# Fitting a minibinder to an Aha1-like protein

How can a small helical protein cover an exposed patch of valines, methionines and leucine while accommodating the glutamates and asparagines around it? That is the problem posed by this site on a gammaproteobacterial Activator of Hsp90 ATPase homologue 1/2-like C-terminal domain-containing protein. All structures and binding changes here are computed, with nothing measured.

Target sequence, possibly one domain of the protein: MKTFSVTKQIMINATPEKVFDALTTSDEIVKYYPLNKVVSNWGIGDSVHYKGEVNGEAFTDYGVITEFKRPLTYSYRYWSDNHGTEKTPDNHLTINYTLSLVNGTTELILIQDNITSEEMFTVMNNVVWDMLLNGLKEHMESGMC

Starting 63-residue binder: PSPRTLRRIRRLVRRLKREGKTKYEIIEAMVAEFQNDIDRKELVGIPLAFYFNPGFLDDPDDQ

Edits are always to the binder. Each variant is built on, and compared with, the best design so far, called the incumbent.

## R10I and F52L

Q: Do R10I and F52L favour or disfavour complex formation?

A: They are predicted to disfavour it. In the incumbent, Arg10 of helix 1 grazes target Asn55, while Phe52 of helix 3 packs against target Asn82, His83 and Met120. The variant has no reliable pose. Leucine may cover that surface less well than a flat ring, but neither edit is isolated.

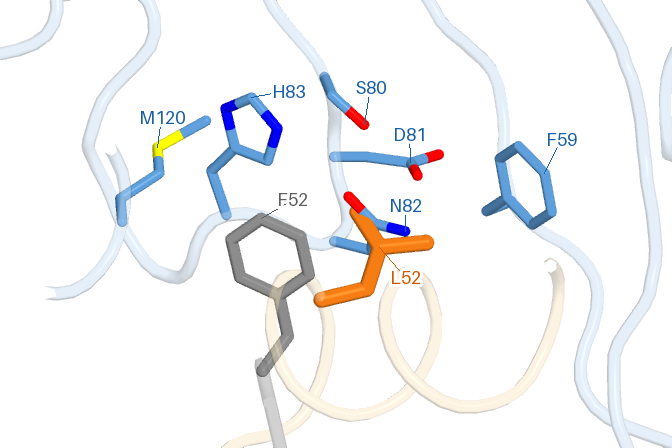
F52L laid onto the incumbent's pose near target Asn82, His83 and Met120, with the old side chain gray, the new orange and target residues blue. Dashes in these pictures mark polar contacts in a single prediction; the description keeps to bonds found in a majority of the models.

## K41I and F52Q

Q: Are K41I and F52Q harmful or helpful?

A: Harmful, the model suggests. Lys41, in helix 3, hydrogen-bonds to the target's Val30 backbone and lies against Tyr33 and Pro34. Isoleucine cannot make that bond, and glutamine replaces the Phe52 ring with a polar amide. Either could explain why no placement is convincing.

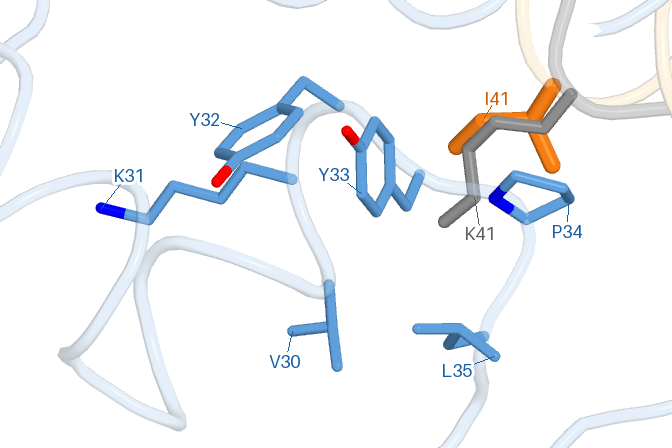
K41I beside target Val30, Tyr33 and Pro34.

## K41L and G45D

Q: Are K41L and G45D likely to strengthen binding?

A: No, they are predicted to weaken it, leaving the pose uncertain. Leucine also lacks the amine that Lys41 offers the target backbone. Aspartate adds bulk and charge in helix 3, where Gly45 just brushes target Val54.

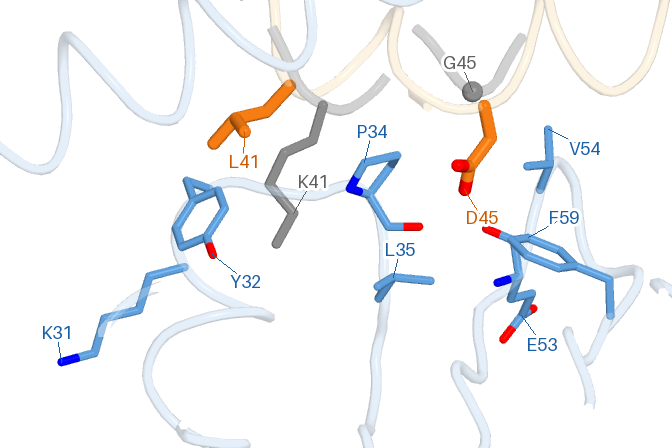
K41L and G45D laid onto the incumbent's pose near target Pro34 and Val54.

## V44L and F56Y

Q: Does the V44L, F56Y variant gain or lose affinity?

A: It loses predicted affinity and has no dependable pose. Val44, in helix 3, nestles against target Pro34, Met131 and Leu132, and the binder's loop residue Phe56 rests on target Val54 and Asn55. Both replacements are larger, so crowding is possible at either spot.

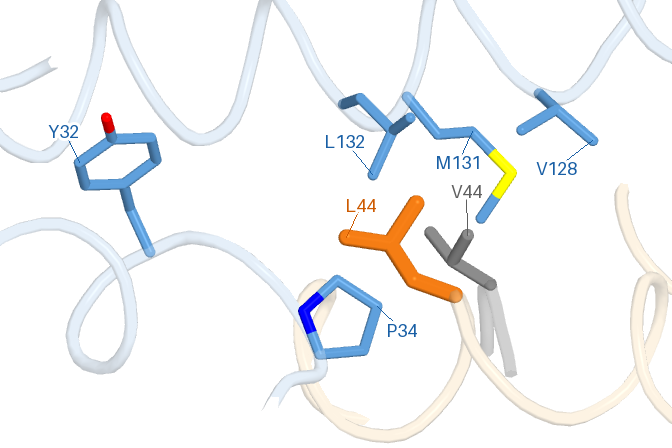
V44L among target Pro34, Met131 and Leu132.

## L48V and F56Y

Q: Is complex formation favoured or disfavoured by L48V with F56Y?

A: Disfavoured, in the model, which cannot settle on a pose. Leu48 of helix 3 meets target Val128, which valine may be too short to reach. The recurrence of F56Y casts suspicion on its added hydroxyl without proving it responsible.

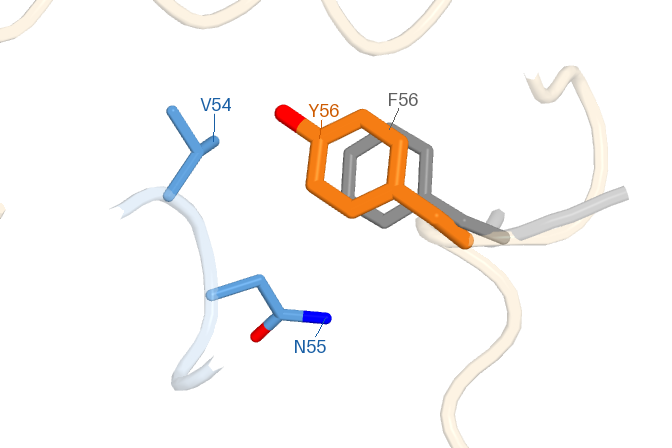
F56Y beside target Val54 and Asn55.

## K23N

Q: Is K23N harmful or helpful?

A: Apparently neither; predicted binding is about the same, and the incumbent stays. Lys23, in helix 2, forms a salt bridge with target Glu119, which the shorter, neutral asparagine only skims. That bridge seems to add little, perhaps because water competes for both charges.

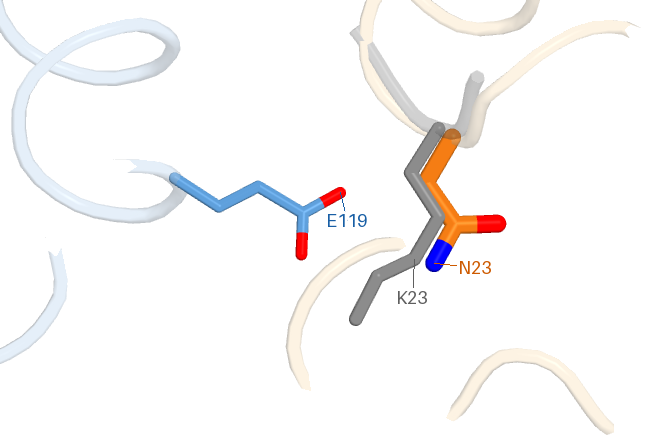
K23N opposite target Glu119.

## Y24F and R40K

Q: Is Y24F with R40K likely to strengthen binding?

A: No, weaker binding is predicted, with no trustworthy pose. Tyr24, in helix 2, covers target Thr122, Val123, Asn126 and Val127 and hydrogen-bonds to Asn126. Arg40, in helix 3, pairs with target Glu138. Phenylalanine drops the hydroxyl, while lysine keeps the charge with less reach, so either polar contact could be at stake.

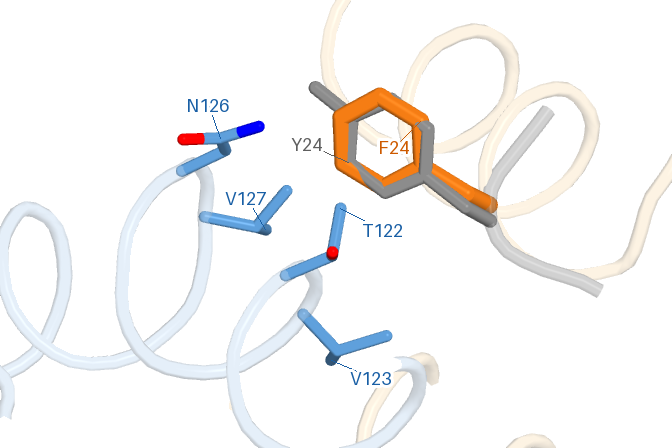
Y24F against target Thr122, Val123, Asn126 and Val127.

## Y24F and K41P

Q: Would you expect Y24F with K41P to gain or lose affinity?

A: The prediction is a loss, and the binder's placement is unresolved. The Tyr24 hydroxyl goes again, along with the Lys41 amine that binds the target's Val30 backbone. Proline may also distort helix 3.

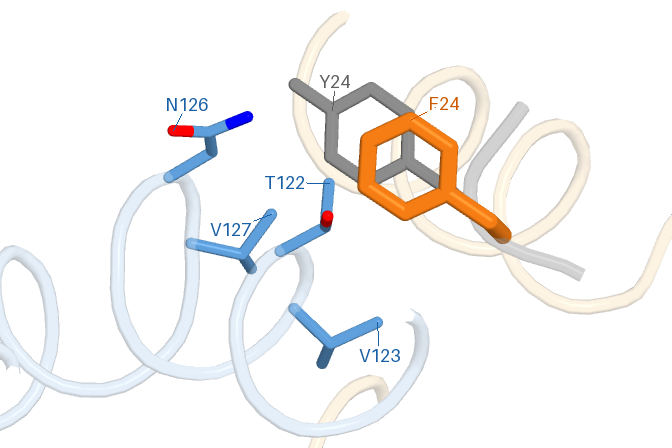
Y24F near target Val123 and Asn126.

## A49K and Y51F

Q: Do A49K and Y51F favour or disfavour complex formation?

A: They strongly favour it in the model, and this variant becomes the incumbent. Both sit in helix 3. Ala49 touches only target Val54; lysine keeps that contact, adds a salt bridge to Glu57 and hydrogen-bonds to Asn82. Phe51 gives up the tyrosine's hydrogen bonds to target Ser117 and the Met120 backbone but still packs on Glu119, Met120 and Val123. The new charge pair is a plausible cause, though the edits share the credit.

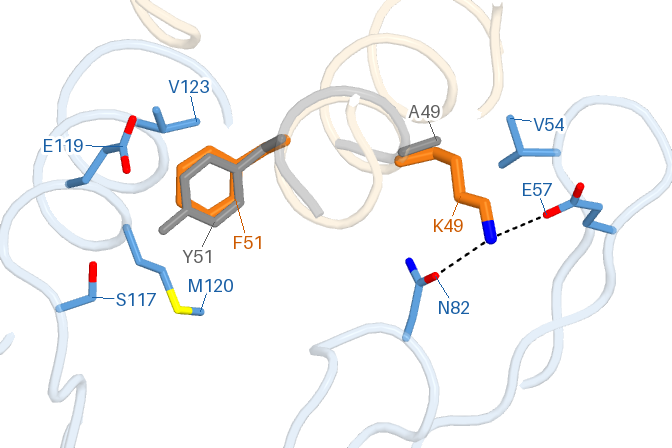
A49K and Y51F with target Val54, Glu57, Asn82, Glu119, Met120 and Val123.

## F56H

Q: Is F56H harmful or helpful?

A: Very harmful, by prediction, with no credible pose remaining. Phe56 lies on target Val54 and Asn55. Histidine's smaller, more polar ring presumably makes a poorer cover for the valine.

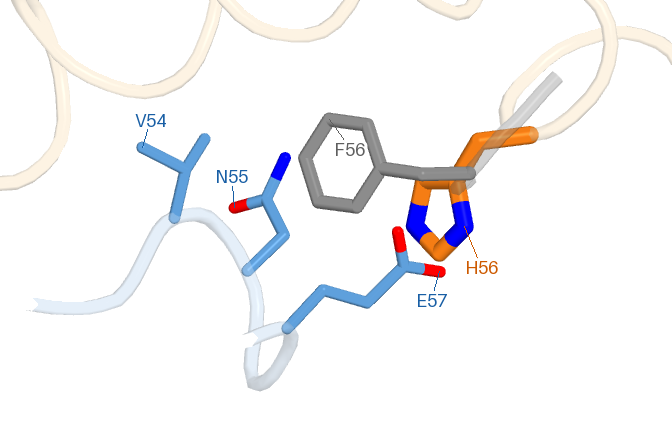
F56H near target Val54, Asn55 and Glu57.

## F52H

Q: Is F52H likely to strengthen binding?

A: No, it is predicted to weaken it greatly, and the pose becomes uncertain. This edit isolates the position facing target Asn82, His83 and Met120. Together with the leucine and glutamine variants, it suggests a need for a ring that is both broad and nonpolar.

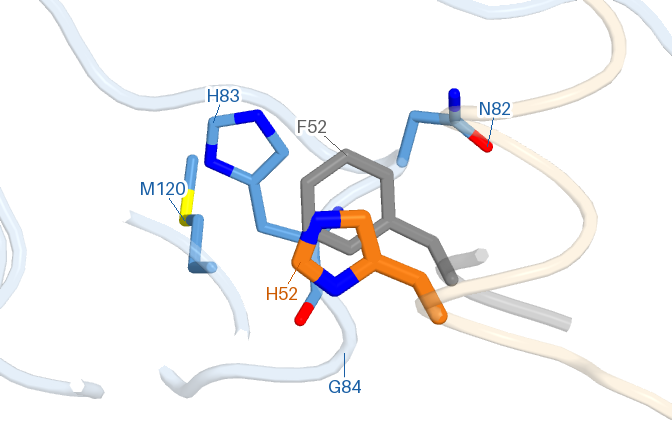
F52H beside target Asn82, His83 and Met120.

## V44S and F51V

Q: Does the V44S, F51V variant gain or lose affinity?

A: It loses much of its predicted affinity. Ser44 only grazes target Pro34, Val128 and Met131, where valine sits snugly. Val51 keeps target Glu119 and Met120 but misses Val123. The binder shifts: Tyr24 leaves target Thr122 and Val123 for Glu118 and Glu119, losing its hydrogen bond to Asn126. Reduced nonpolar bulk probably lets it slide.

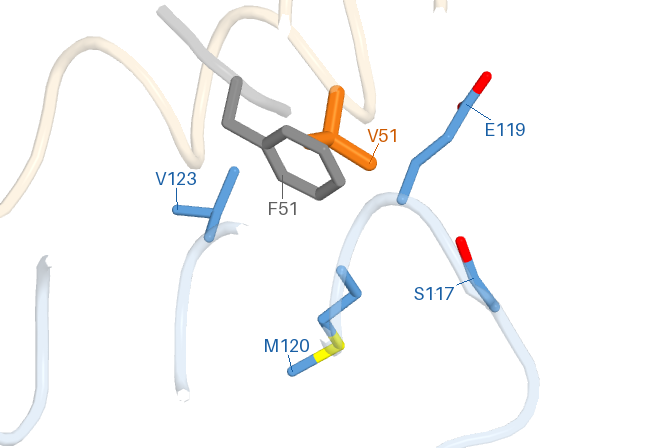
F51V near target Glu119, Met120 and Val123.

## F56T

Q: Is complex formation favoured or disfavoured by F56T?

A: Strongly disfavoured, according to the model, which finds no secure placement. Threonine is short and polar, probably unable to cover target Val54 and Asn55. Every replacement tried for Phe56 is more polar, and none of those variants holds up.

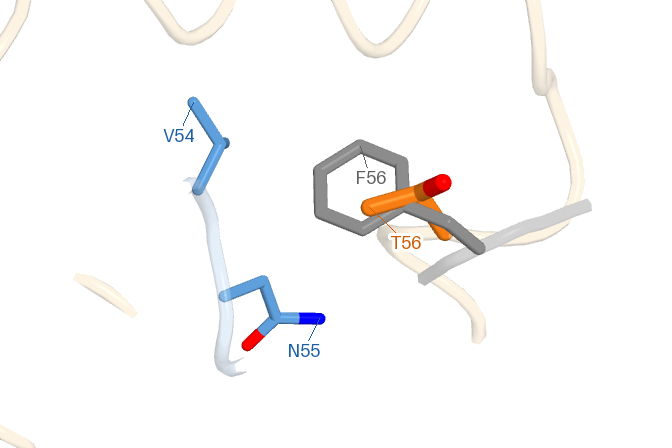
F56T facing target Val54 and Asn55.

## G45D

Q: Is G45D alone harmful or helpful?

A: Very harmful, the prediction says, and no clear pose emerges. Gly45 now lightly touches target Pro34 and Val54. Such slight contact may mark a tight gap, with no room or water for a carboxylate.

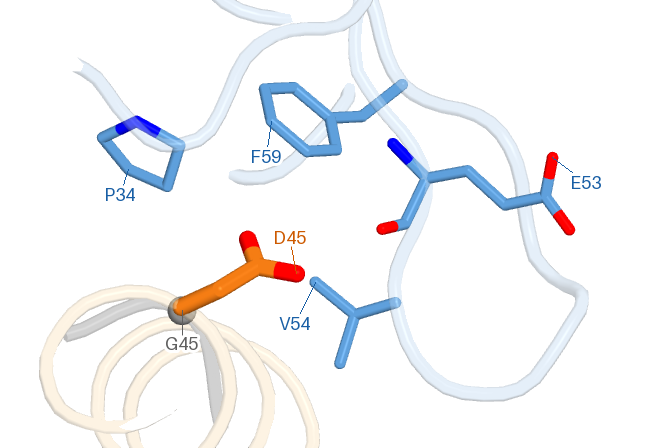
G45D laid onto the incumbent's pose near target Pro34, Glu53, Val54 and Phe59.

## R10Y

Q: Is R10Y likely to strengthen binding?

A: Yes, a gain is predicted, and the variant becomes the incumbent. Tyr10, like the arginine, merely brushes target Asn55. Elsewhere, binder Arg40 picks up contact with target Gly135. These contacts do not explain the improvement.

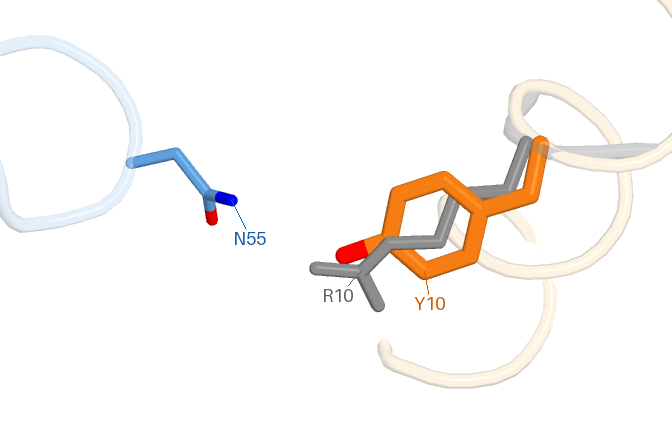
R10Y near target Asn55.

## K49H

Q: Would you expect K49H to gain or lose affinity?

A: A large loss is predicted, with the pose in doubt. Lys49 reaches past target Val54 to Glu57 and Asn82. Histidine is shorter and mostly uncharged, so it probably cannot sustain the salt bridge. This supports a role for lysine in the earlier paired gain.

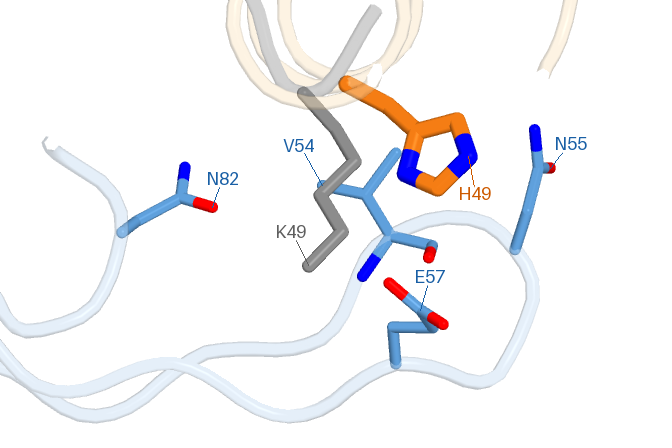
K49H among target Val54, Glu57 and Asn82.

## P47L and L48I

Q: Do P47L and L48I favour or disfavour complex formation?

A: They are predicted to favour it strongly, making this variant the incumbent. Pro47 has no steady target contact, whereas Leu47 packs on target Met131; Ile48 keeps the contact with target Val128. Binder Arg40 trades target Gly135 for Met131 and Asn134, hydrogen-bonding to the latter's backbone, while binder Val31 leaves Met131. Removing proline may also steady helix 3, but neither edit is tested alone.

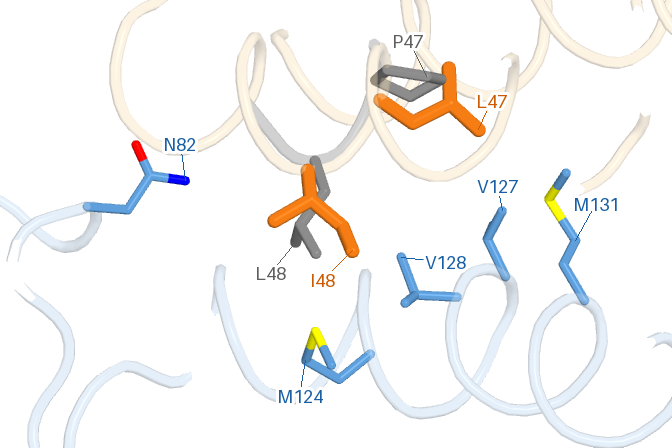
P47L and L48I against target Val127, Val128 and Met131.

## I27F and F52Q

Q: Are I27F and F52Q harmful or helpful?

A: Very harmful, as modelled. In helix 2, Phe27 retains isoleucine's contacts with target Val123 and Val127 and adds Val128. Gln52 hydrogen-bonds to target Asn82 but gives up the ring's packing there and on His83 and Met120. Binder Tyr24 loses packing on target Asn126, Arg40 its bond to Asn134, and Val44 its contact with Val128. Losing Phe52 could suffice, although Phe27 may also wedge the surfaces apart.

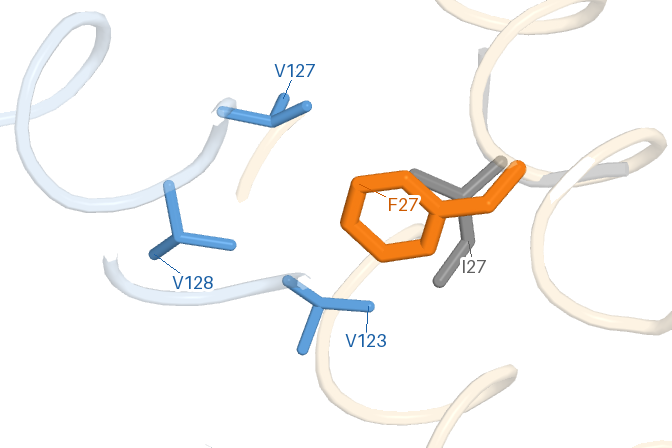
I27F against target Val123, Val127 and Val128.

## What the target wants

The best design carries R10Y, P47L, L48I, A49K and Y51F, and is predicted to bind far better than the start, with a confidently modelled interface.

Final sequence: PSPRTLRRIYRLVRRLKREGKTKYEIIEAMVAEFQNDIDRKELVGILIKFFFNPGFLDDPDDQ

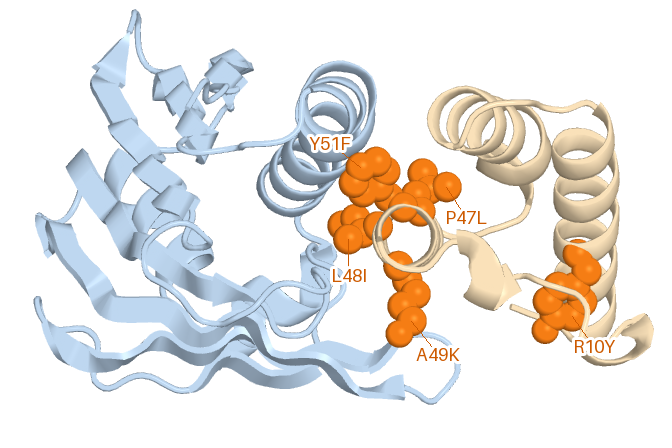
The final complex, with the target pale blue, the binder pale orange and side chains that differ from the start as orange spheres.

The predictions favour a nonpolar centre: binder Ile27, Leu43, Val44, Leu47, Ile48 and Phe51 cover target Met120, Val123, Val127, Val128, Met131 and Leu132. They favour phenylalanine at binder position 52, against target His83 and Met120, and at 56, against Val54.

Around that centre, they favour a long positive side chain at binder position 49 for target Glu57. Binder Tyr24, Arg40 and Lys41 seem worth keeping for their bonds to target Asn126, Glu138 and the Val30 backbone, respectively, though they change only in paired edits. Tyr10 helps for unclear reasons, and the Lys23 salt bridge appears dispensable.

The predictions argue against polar replacements for binder Phe52 or Phe56, histidine at 49, shrinking 44 and 51 together, and aspartate in the space left by Gly45.